The target is heptaprenyl diphosphate synthase component 1 from Oceanobacillus.

Target sequence: MTARLDIYHLKELLREKMRHAYLYKHIEKPILDQAKLILLTEIIDETSLTTSQKESYIITAMLVQVALDTHEKVPATSKVDEDKGRKVAGQLNVLAGDYYSGLYYLLLSEMKEIVLIHKLANAIKEINENKMKLYYNEASTFEDYLNILTNIESLLITSVANYVDNNAYESIYREWILTNCLLREKQNYLQYGNSLLIDAGFHYTDKENKEDVLAIVNEKIGGSLQKLSLFMENYANKETILGQAIQELLKENSTLAEEG

Starting nanobody, numbered sequentially along the chain: DVQLVESGGGLVQAGGSLRLSCAASGFTFSNFAMYWGRQAPGKGREWVSGITANGISTAYASSVKGRFTISRDNAKNTLYLQMNNLKPEDTALYYCARESLTNPGSYYWGQGTQVTVSS

Computed backbone of the complex, before any changes:
Amino acid sequence: MTARLDIYHLKELLREKMRHAYLYKHIEKPILDQAKLILLTEIIDETSLTTSQKESYIITAMLVQVALDTHEKVPATSKVDEDKGRKVAGQLNVLAGDYYSGLYYLLLSEMKEIVLIHKLANAIKEINENKMKLYYNEASTFEDYLNILTNIESLLITSVANYVDNNAYESIYREWILTNCLLREKQNYLQYGNSLLIDAGFHYTDKENKEDVLAIVNEKIGGSLQKLSLFMENYANKETILGQAIQELLKENSTLAEEG
Amino acid sequence: DVQLVESGGGLVQAGGSLRLSCAASGFTFSNFAMYWGRQAPGKGREWVSGITANGISTAYASSVKGRFTISRDNAKNTLYLQMNNLKPEDTALYYCARESLTNPGSYYWGQGTQVTVSS
């Protein structure tokens, strides 16, 4: 069965659902996590759901993800006293996250999918529990940190996969998410000089500077890419959107894949 | 490998018509929305038109709406741009594009095909 869902169409539907004139004036528009959207589309498109149901499931899960991401935003601390401006921006991010949460609850009530609602609520709870593990420094190694991070980033999607009974490739789903998370954090560091992942790596290693931590992150990316390459040898869905995305990622990062 | 090869450009008088083609390979064409962009001399690249994977929905820049028609043939892995009532300001290198799956906001572009509209 060929894919019937259009990533561009889904991105536009999400953008229109999230549009709010007041919030757009005062905070940056949310960035949609395309790697997670690709994965949800792969998982859902193989189901026997109607096209309308498929779109609703994907849009709802992505809005949950956006709500979680928006609630985590905190304005950067300035060397100049900006307490009032910082408090307003922080409060607007909380309100934006609450707004997006309201949108996904509305979509769920229209679908009347009680079991899905409970699955997503449980996933959010587990995500928050894993976030608290990182907050209280319960990771003992950088590998433990990455495991907890992967749980945080993947639980919403793996819960949807379990709900629709399409979870046979959960390990490749998790690896896809981890690889993209590592690449995103690397790009954030290279572009802005800041990355929570690089900071965590600095904490858990005996490195004297963040560039040496970046080398460790590159090694982890290479290892993750190598695992994706091995999985592709037996992945039945090579011609799907996820299969194409993995192949493109491997080609774009061939030097790091060779190192891993 | 994603490959996009544009053709059909050329020199045409104002008011004339051209039909551009883009042959796609290295990916499952029917899974993707496709786009046309253009770059006039001394200017940045601008979006011209887009079409959904199934061909049902289309969009156009205001400067070309009503004159240009985007279409696709998924059986032939080919994207088209019919350009009517061409104006000198339409002179540009025209590119077929597909969005990157791994780097949002980035595109795979073809080499482009030159369209020159004489007054």

None of these binders has been made or tested, so every structure and binding effect is a prediction.

## Step 1: Positions 33 and 101

What happens when the nanobody takes on two larger side chains, A33F+L101R?

Result: Predicted affinity decreases sharply, and the starting design remains the baseline. In it, Ala33 of the CDR1 loop rests against target Tyr8. Leu101 of CDR3 nestles among the target's helical residues Ile38, Ile241, Gln244 and Ala245, its backbone hydrogen-bonded to target Gln34. The variant has no reliable binding pose. A charge probably suits that largely nonpolar patch poorly, but either mutation could be responsible.

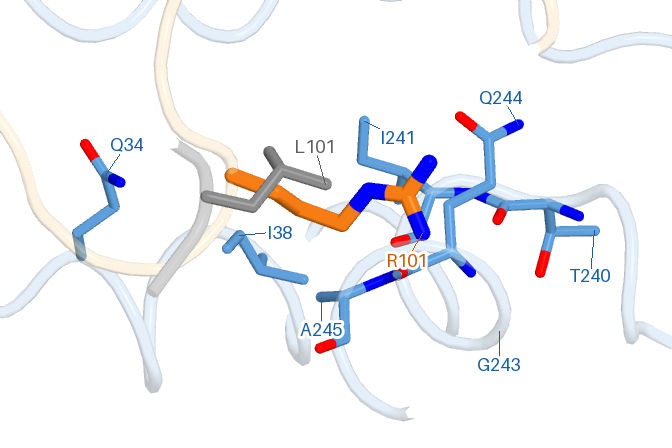
L101R laid onto the earlier pose, with the old side chain gray, the new one orange and target residues, including Ile38, Ile241 and Ala245, blue. Only one of the repeated predictions is pictured each time, with dashes for its possible hydrogen bonds; some don't hold up in repeat predictions, and the text doesn't count them.

## Step 2: Positions 28, 33 and 101

How does T28S+A33Y+L101H compare with the baseline?

Result: Predicted affinity decreases steeply, and the mutations are dropped. Thr28 in CDR1 starts with a hydrogen bond to the backbone of target Glu239, which serine could in principle keep. The rings at binder positions 33 and 101 seem likelier to disrupt packing, but no dependable pose emerges to show this.

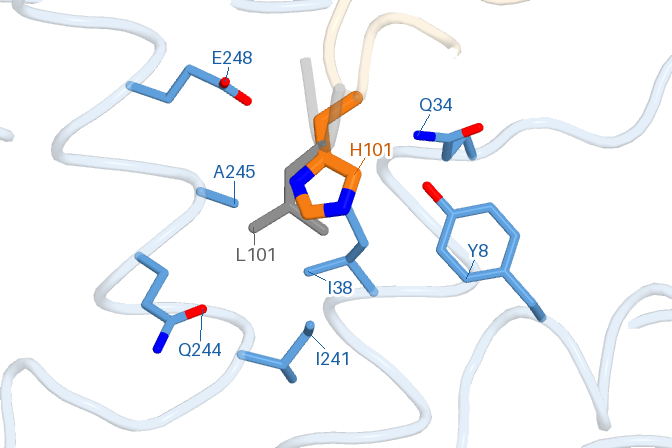
L101H with target Gln34, Ile38, Ile241 and Ala245.

## Step 3: Position 31

What does a large aromatic in CDR1, N31W, do?

Result: Predicted affinity increases, and N31W joins the baseline. Asn31 only grazes target Glu239, Thr240 and Ile241, whereas Trp31 packs against all three and target Arg4. The broad indole plausibly covers a surface, mostly loop, that asparagine is too small to span. Elsewhere, binder Leu101 gains contact with target Glu248, while binder Phe32 loses contact with target Gln244.

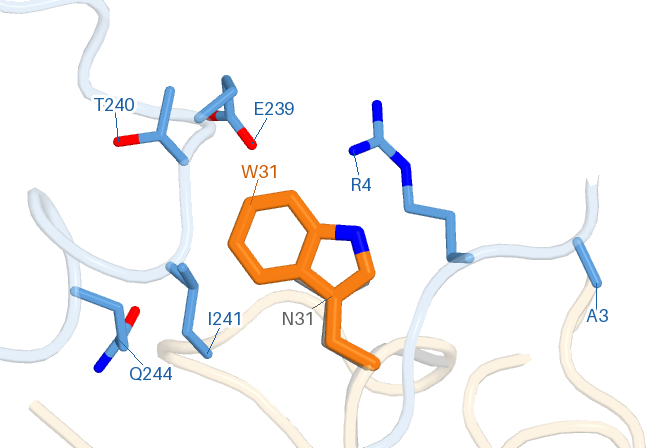
N31W with target Arg4, Glu239, Thr240 and Ile241.

## Step 4: Position 101

What does L101H do on its own?

Result: A large decrease in predicted affinity follows, so leucine stays. Its fit against target Ile38, Ile241 and Ala245 gives way to no credible pose. Histidine's flat, polar ring is probably a poor substitute for a branched hydrocarbon here, and this mutation could be enough to explain step 2.

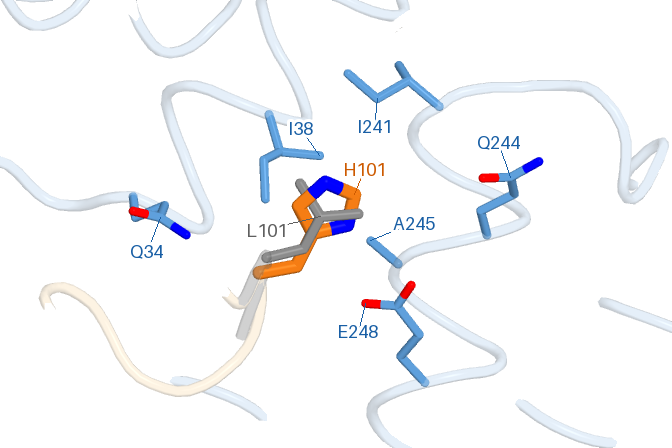
L101H with target Ile38, Ile241, Gln244 and Glu248.

## Step 5: Position 28

Does a positive charge in CDR1, T28K, make a difference?

Result: Predicted affinity is essentially unchanged, and the baseline keeps threonine. Thr28 now only brushes target Glu239 and Gln244, while Lys28 forms a salt bridge with that glutamate. Such a pair may do little more than repay the cost of shedding water and restraining a flexible side chain.

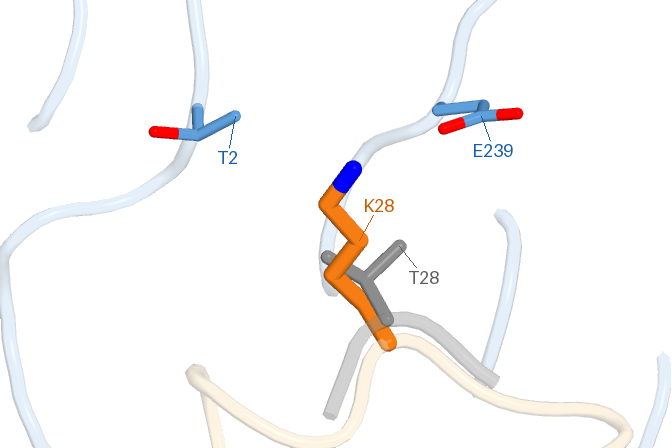
T28K with target Thr2 and Glu239.

## Step 6: Positions 31 and 102

What follows from two smaller side chains, W31N+T102S?

Result: The pair decreases predicted affinity and is set aside. Asn31 touches target Arg4 and hydrogen-bonds to the backbone of target Glu239, but lacks tryptophan's wider packing. In CDR3, Ser102 keeps threonine's packing against target Glu248 and Leu249 and its hydrogen bond to target Glu252. Given step 3, losing tryptophan is the likelier cause.

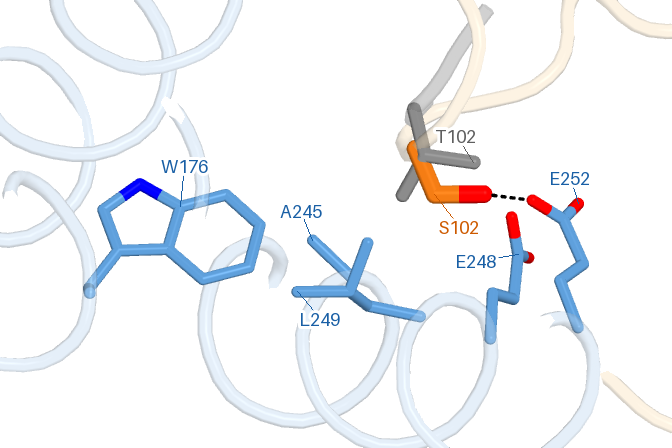
T102S with target Glu248, Leu249 and Glu252.

## Step 7: Position 98

How does the design respond to R98S, which removes a charge from CDR3?

Result: Predicted affinity holds about level, and Arg98 is retained. Arginine forms a salt bridge with target Glu248, while serine makes no lasting contact. Binder Thr28 gains packing and hydrogen bonds with target Gln244, but binder Phe32, Ala53 and Glu99 lose contacts. These shifts may offset one another, or the bridge may be worth little.

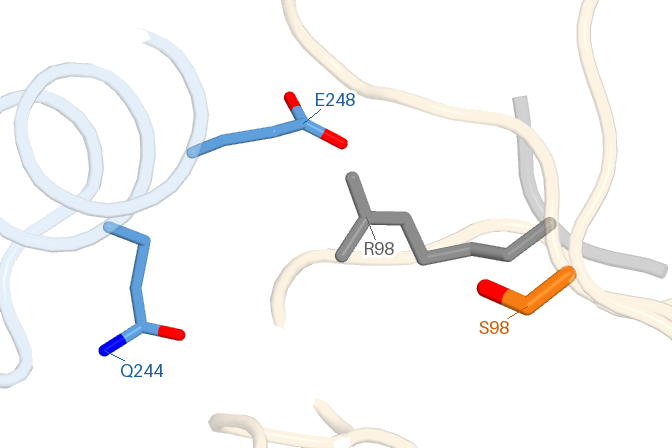
R98S with target Gln244 and Glu248.

## Step 8: Positions 31, 33 and 102

Where do two aromatics and a lysine, W31Y+A33W+T102K, lead?

Result: Predicted affinity decreases greatly, leaving the baseline as it is. The variant cannot be placed on the target with confidence. Tyr31 may cover less surface than tryptophan, Trp33 may crowd target Tyr8, and Lys102 may fit poorly against target Leu249 despite the nearby glutamates. This step cannot separate those possibilities.

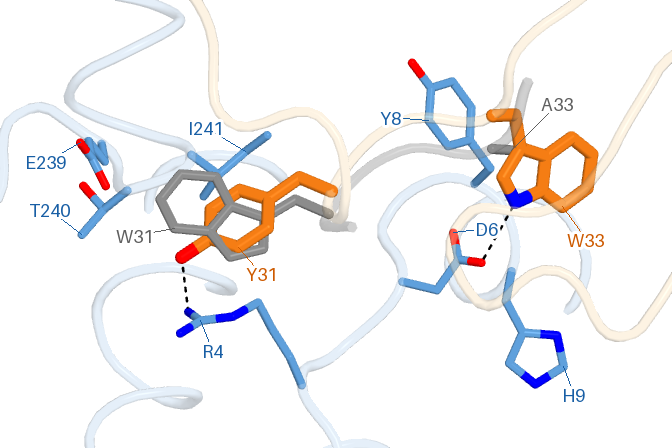
W31Y+A33W with target Arg4, Tyr8, Glu239 and Ile241.

## Step 9: Positions 31 and 102

What if asparagine is paired with histidine, in W31N+T102H?

Result: There is a steep decrease in predicted affinity, and neither mutation is kept. No trustworthy pose remains. Step 6 carries the same Asn31 with a milder loss, which points to His102. Its rigid ring may not fit where threonine meets target Glu248, Leu249 and Glu252.

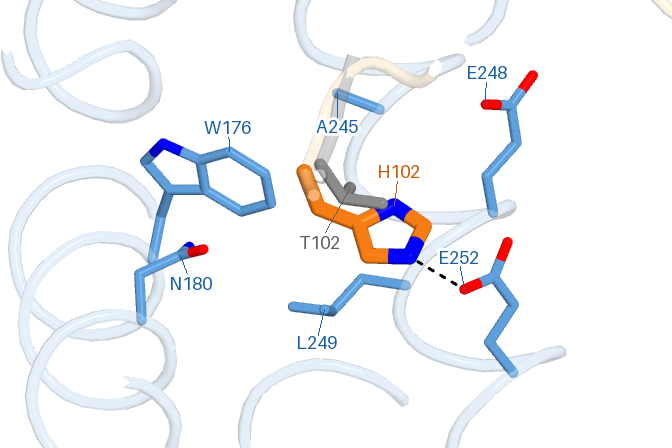
T102H with target Trp176, Glu248, Leu249 and Glu252.

## Step 10: Positions 31, 98 and 99

What comes of exchanging an aromatic and two charges for polar residues, W31Q+R98H+E99Q?

Result: Predicted affinity decreases markedly, so the baseline stands. The mutations remove the Trp31 ring and the charges that pair binder Arg98 with target Glu248 and binder Glu99 with target Lys11. Earlier steps suggest that tryptophan matters more than arginine, but the pose is too uncertain to say more.

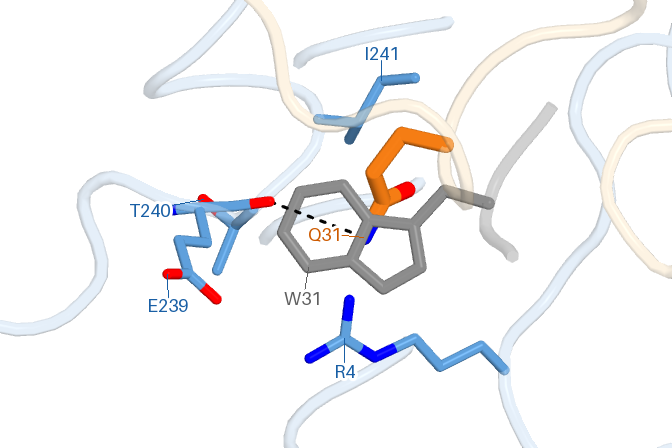
W31Q with target Arg4, Glu239, Thr240 and Ile241.

## Step 11: Position 100

How does a negative charge in CDR3, S100D, fare?

Result: It decreases predicted affinity, and serine stays. Either residue hydrogen-bonds through its backbone to target Gln34, but aspartate puts a carboxylate near target Glu248 and Glu252. Repulsion is the likely explanation, and neighbouring Leu101 of the binder also loses its packing against target Glu248.

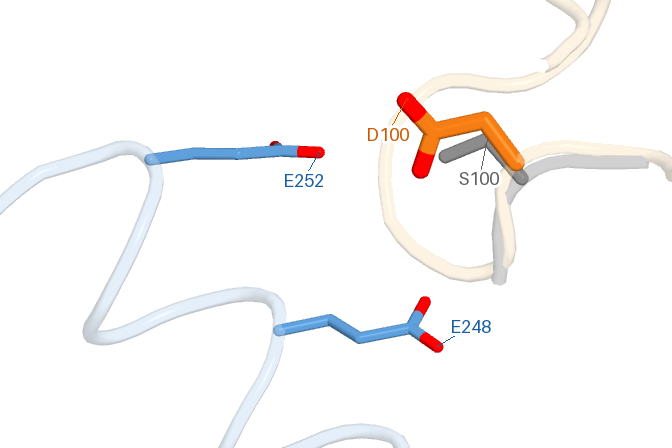
S100D with target Glu248 and Glu252.

## Step 12: Positions 33 and 54

What about a proline in CDR1 and a tyrosine in CDR2, A33P+N54Y?

Result: Together they increase predicted affinity, and both enter the baseline. Pro33 lies against target Tyr8, as alanine does, and neither residue at binder position 54 holds a steady contact. Binder Phe32 shifts from target Ile241 to Tyr8, while binder Ala53 lets go of target Asp6. The contacts do not clearly explain the gain. Proline may stiffen the loop, but neither mutation is tried alone.

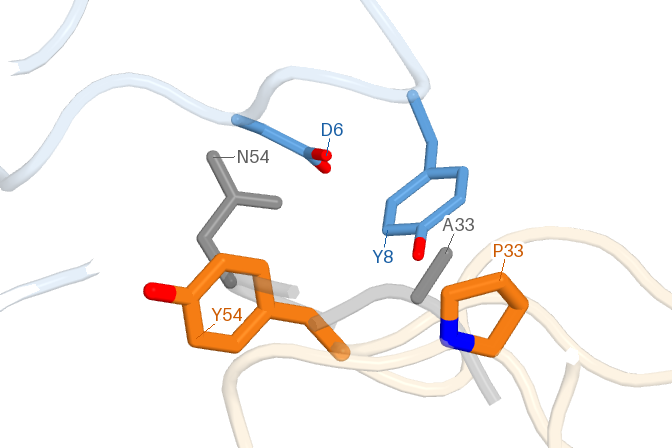
A33P+N54Y with target Asp6 and Tyr8.

## Step 13: Positions 101 and 104

What is the effect of a more polar CDR3, through L101N+P104T?

Result: Predicted affinity decreases by a wide margin, and the pair is discarded. In the baseline, Leu101 occupies the patch around target Ile38 and Ile241, and Pro104 leans on target Gln34. The variant finds no convincing pose, perhaps through lost nonpolar packing, a looser loop or both.

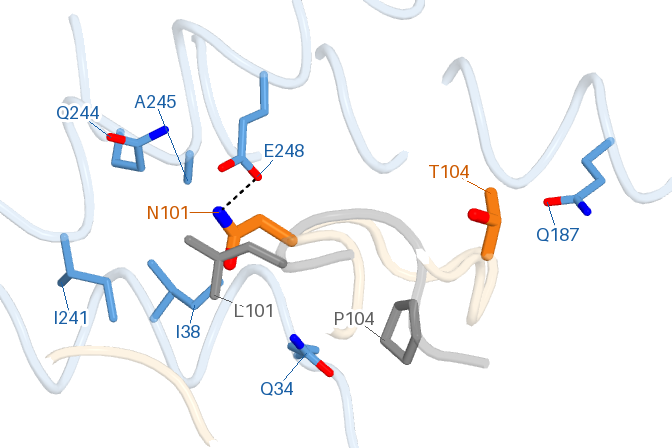
L101N+P104T with target Gln34, Ile38 and Ile241.

## Step 14: Position 101

And what does L101N do with binder Pro104 left in place?

Result: Again predicted affinity decreases sharply, so leucine remains. This mutation alone is enough to lose a reliable pose. Leu101 hydrogen-bonds to target Gln34 and Glu248 through backbone atoms that asparagine also has. Since the two side chains are similarly branched, the patch appears to need leucine's hydrophobicity.

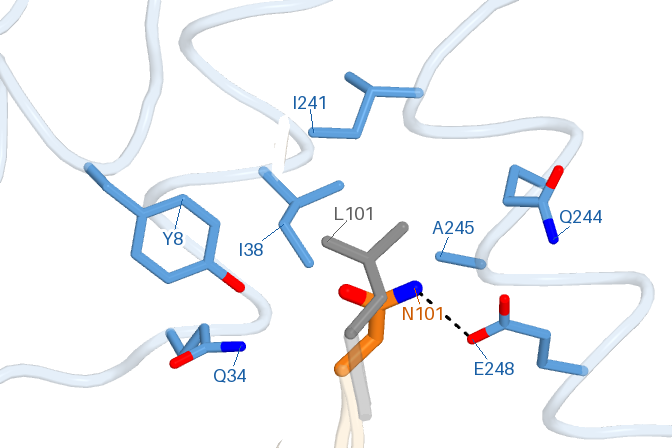
L101N with target Ile38, Ile241, Gln244 and Ala245.

## Step 15: Positions 28, 55 and 102

How does a mutation in each CDR, T28Q+G55R+T102I, turn out?

Result: Predicted affinity increases, and all three are carried forward. Thr102 packs against target Ala245 and Leu249 and hydrogen-bonds to target Glu252. Ile102 gives up that bond but extends the packing to target Glu248 and Glu252, while binder Asn103 now hydrogen-bonds to the latter.

Binder positions 28 and 55 have no steady contact beforehand. Afterwards Gln28 only skims target Glu239 and Gln244, and Arg55 still has none. Binder Tyr54 gains contact with target Asp6, while binder Glu99 loses its bridge to target Lys11 and binder Ser100 a hydrogen bond to target Glu252. Isoleucine's fuller packing is a plausible cause of the gain, though it is not isolated.

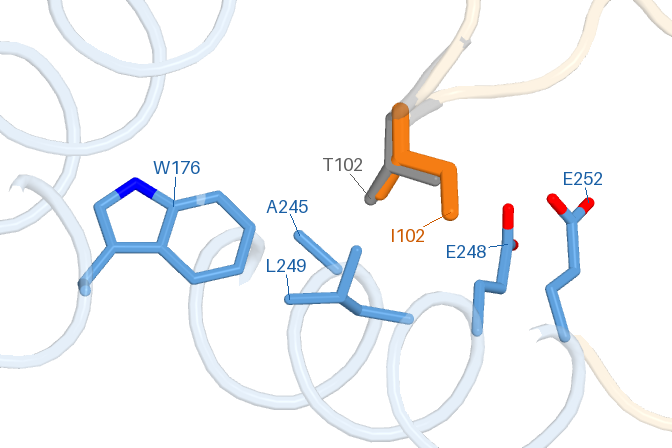
T102I with target Ala245, Glu248, Leu249 and Glu252.

## What the predictions favor

The best design carries T28Q+N31W+A33P+N54Y+G55R+T102I, and its predicted affinity is far above that of the start.

Final sequence: DVQLVESGGGLVQAGGSLRLSCAASGFQFSWFPMYWGRQAPGKGREWVSGITAYRISTAYASSVKGRFTISRDNAKNTLYLQMNNLKPEDTALYYCARESLINPGSYYWGQGTQVTVSS

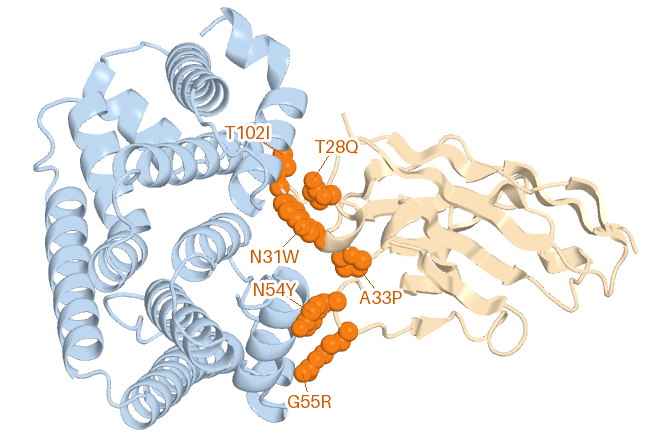
The final complex, with the target pale blue, the binder pale orange and side chains that differ from the start as orange spheres.

The predictions favor a hydrophobic CDR3 anchor, with Leu101 against target Ile38, Ile241 and Ala245, and a broad aromatic, Trp31, across target Arg4 and Glu239 to Ile241. Single mutations support both. Evidence from combinations also favors a branched, nonpolar residue at binder position 102 and a compact one at 33, beside target Tyr8.

Binder Asn103 and Tyr108 supply hydrogen bonds to the target's acidic Glu248 and Glu252 patch, though neither is varied. Adding a salt bridge at binder position 28 or removing one at 98 changes little. On the binder, the predictions argue against polar or charged residues at 101, negative charge at 100 and, less certainly, bulky aromatics at 33 or histidine at 102.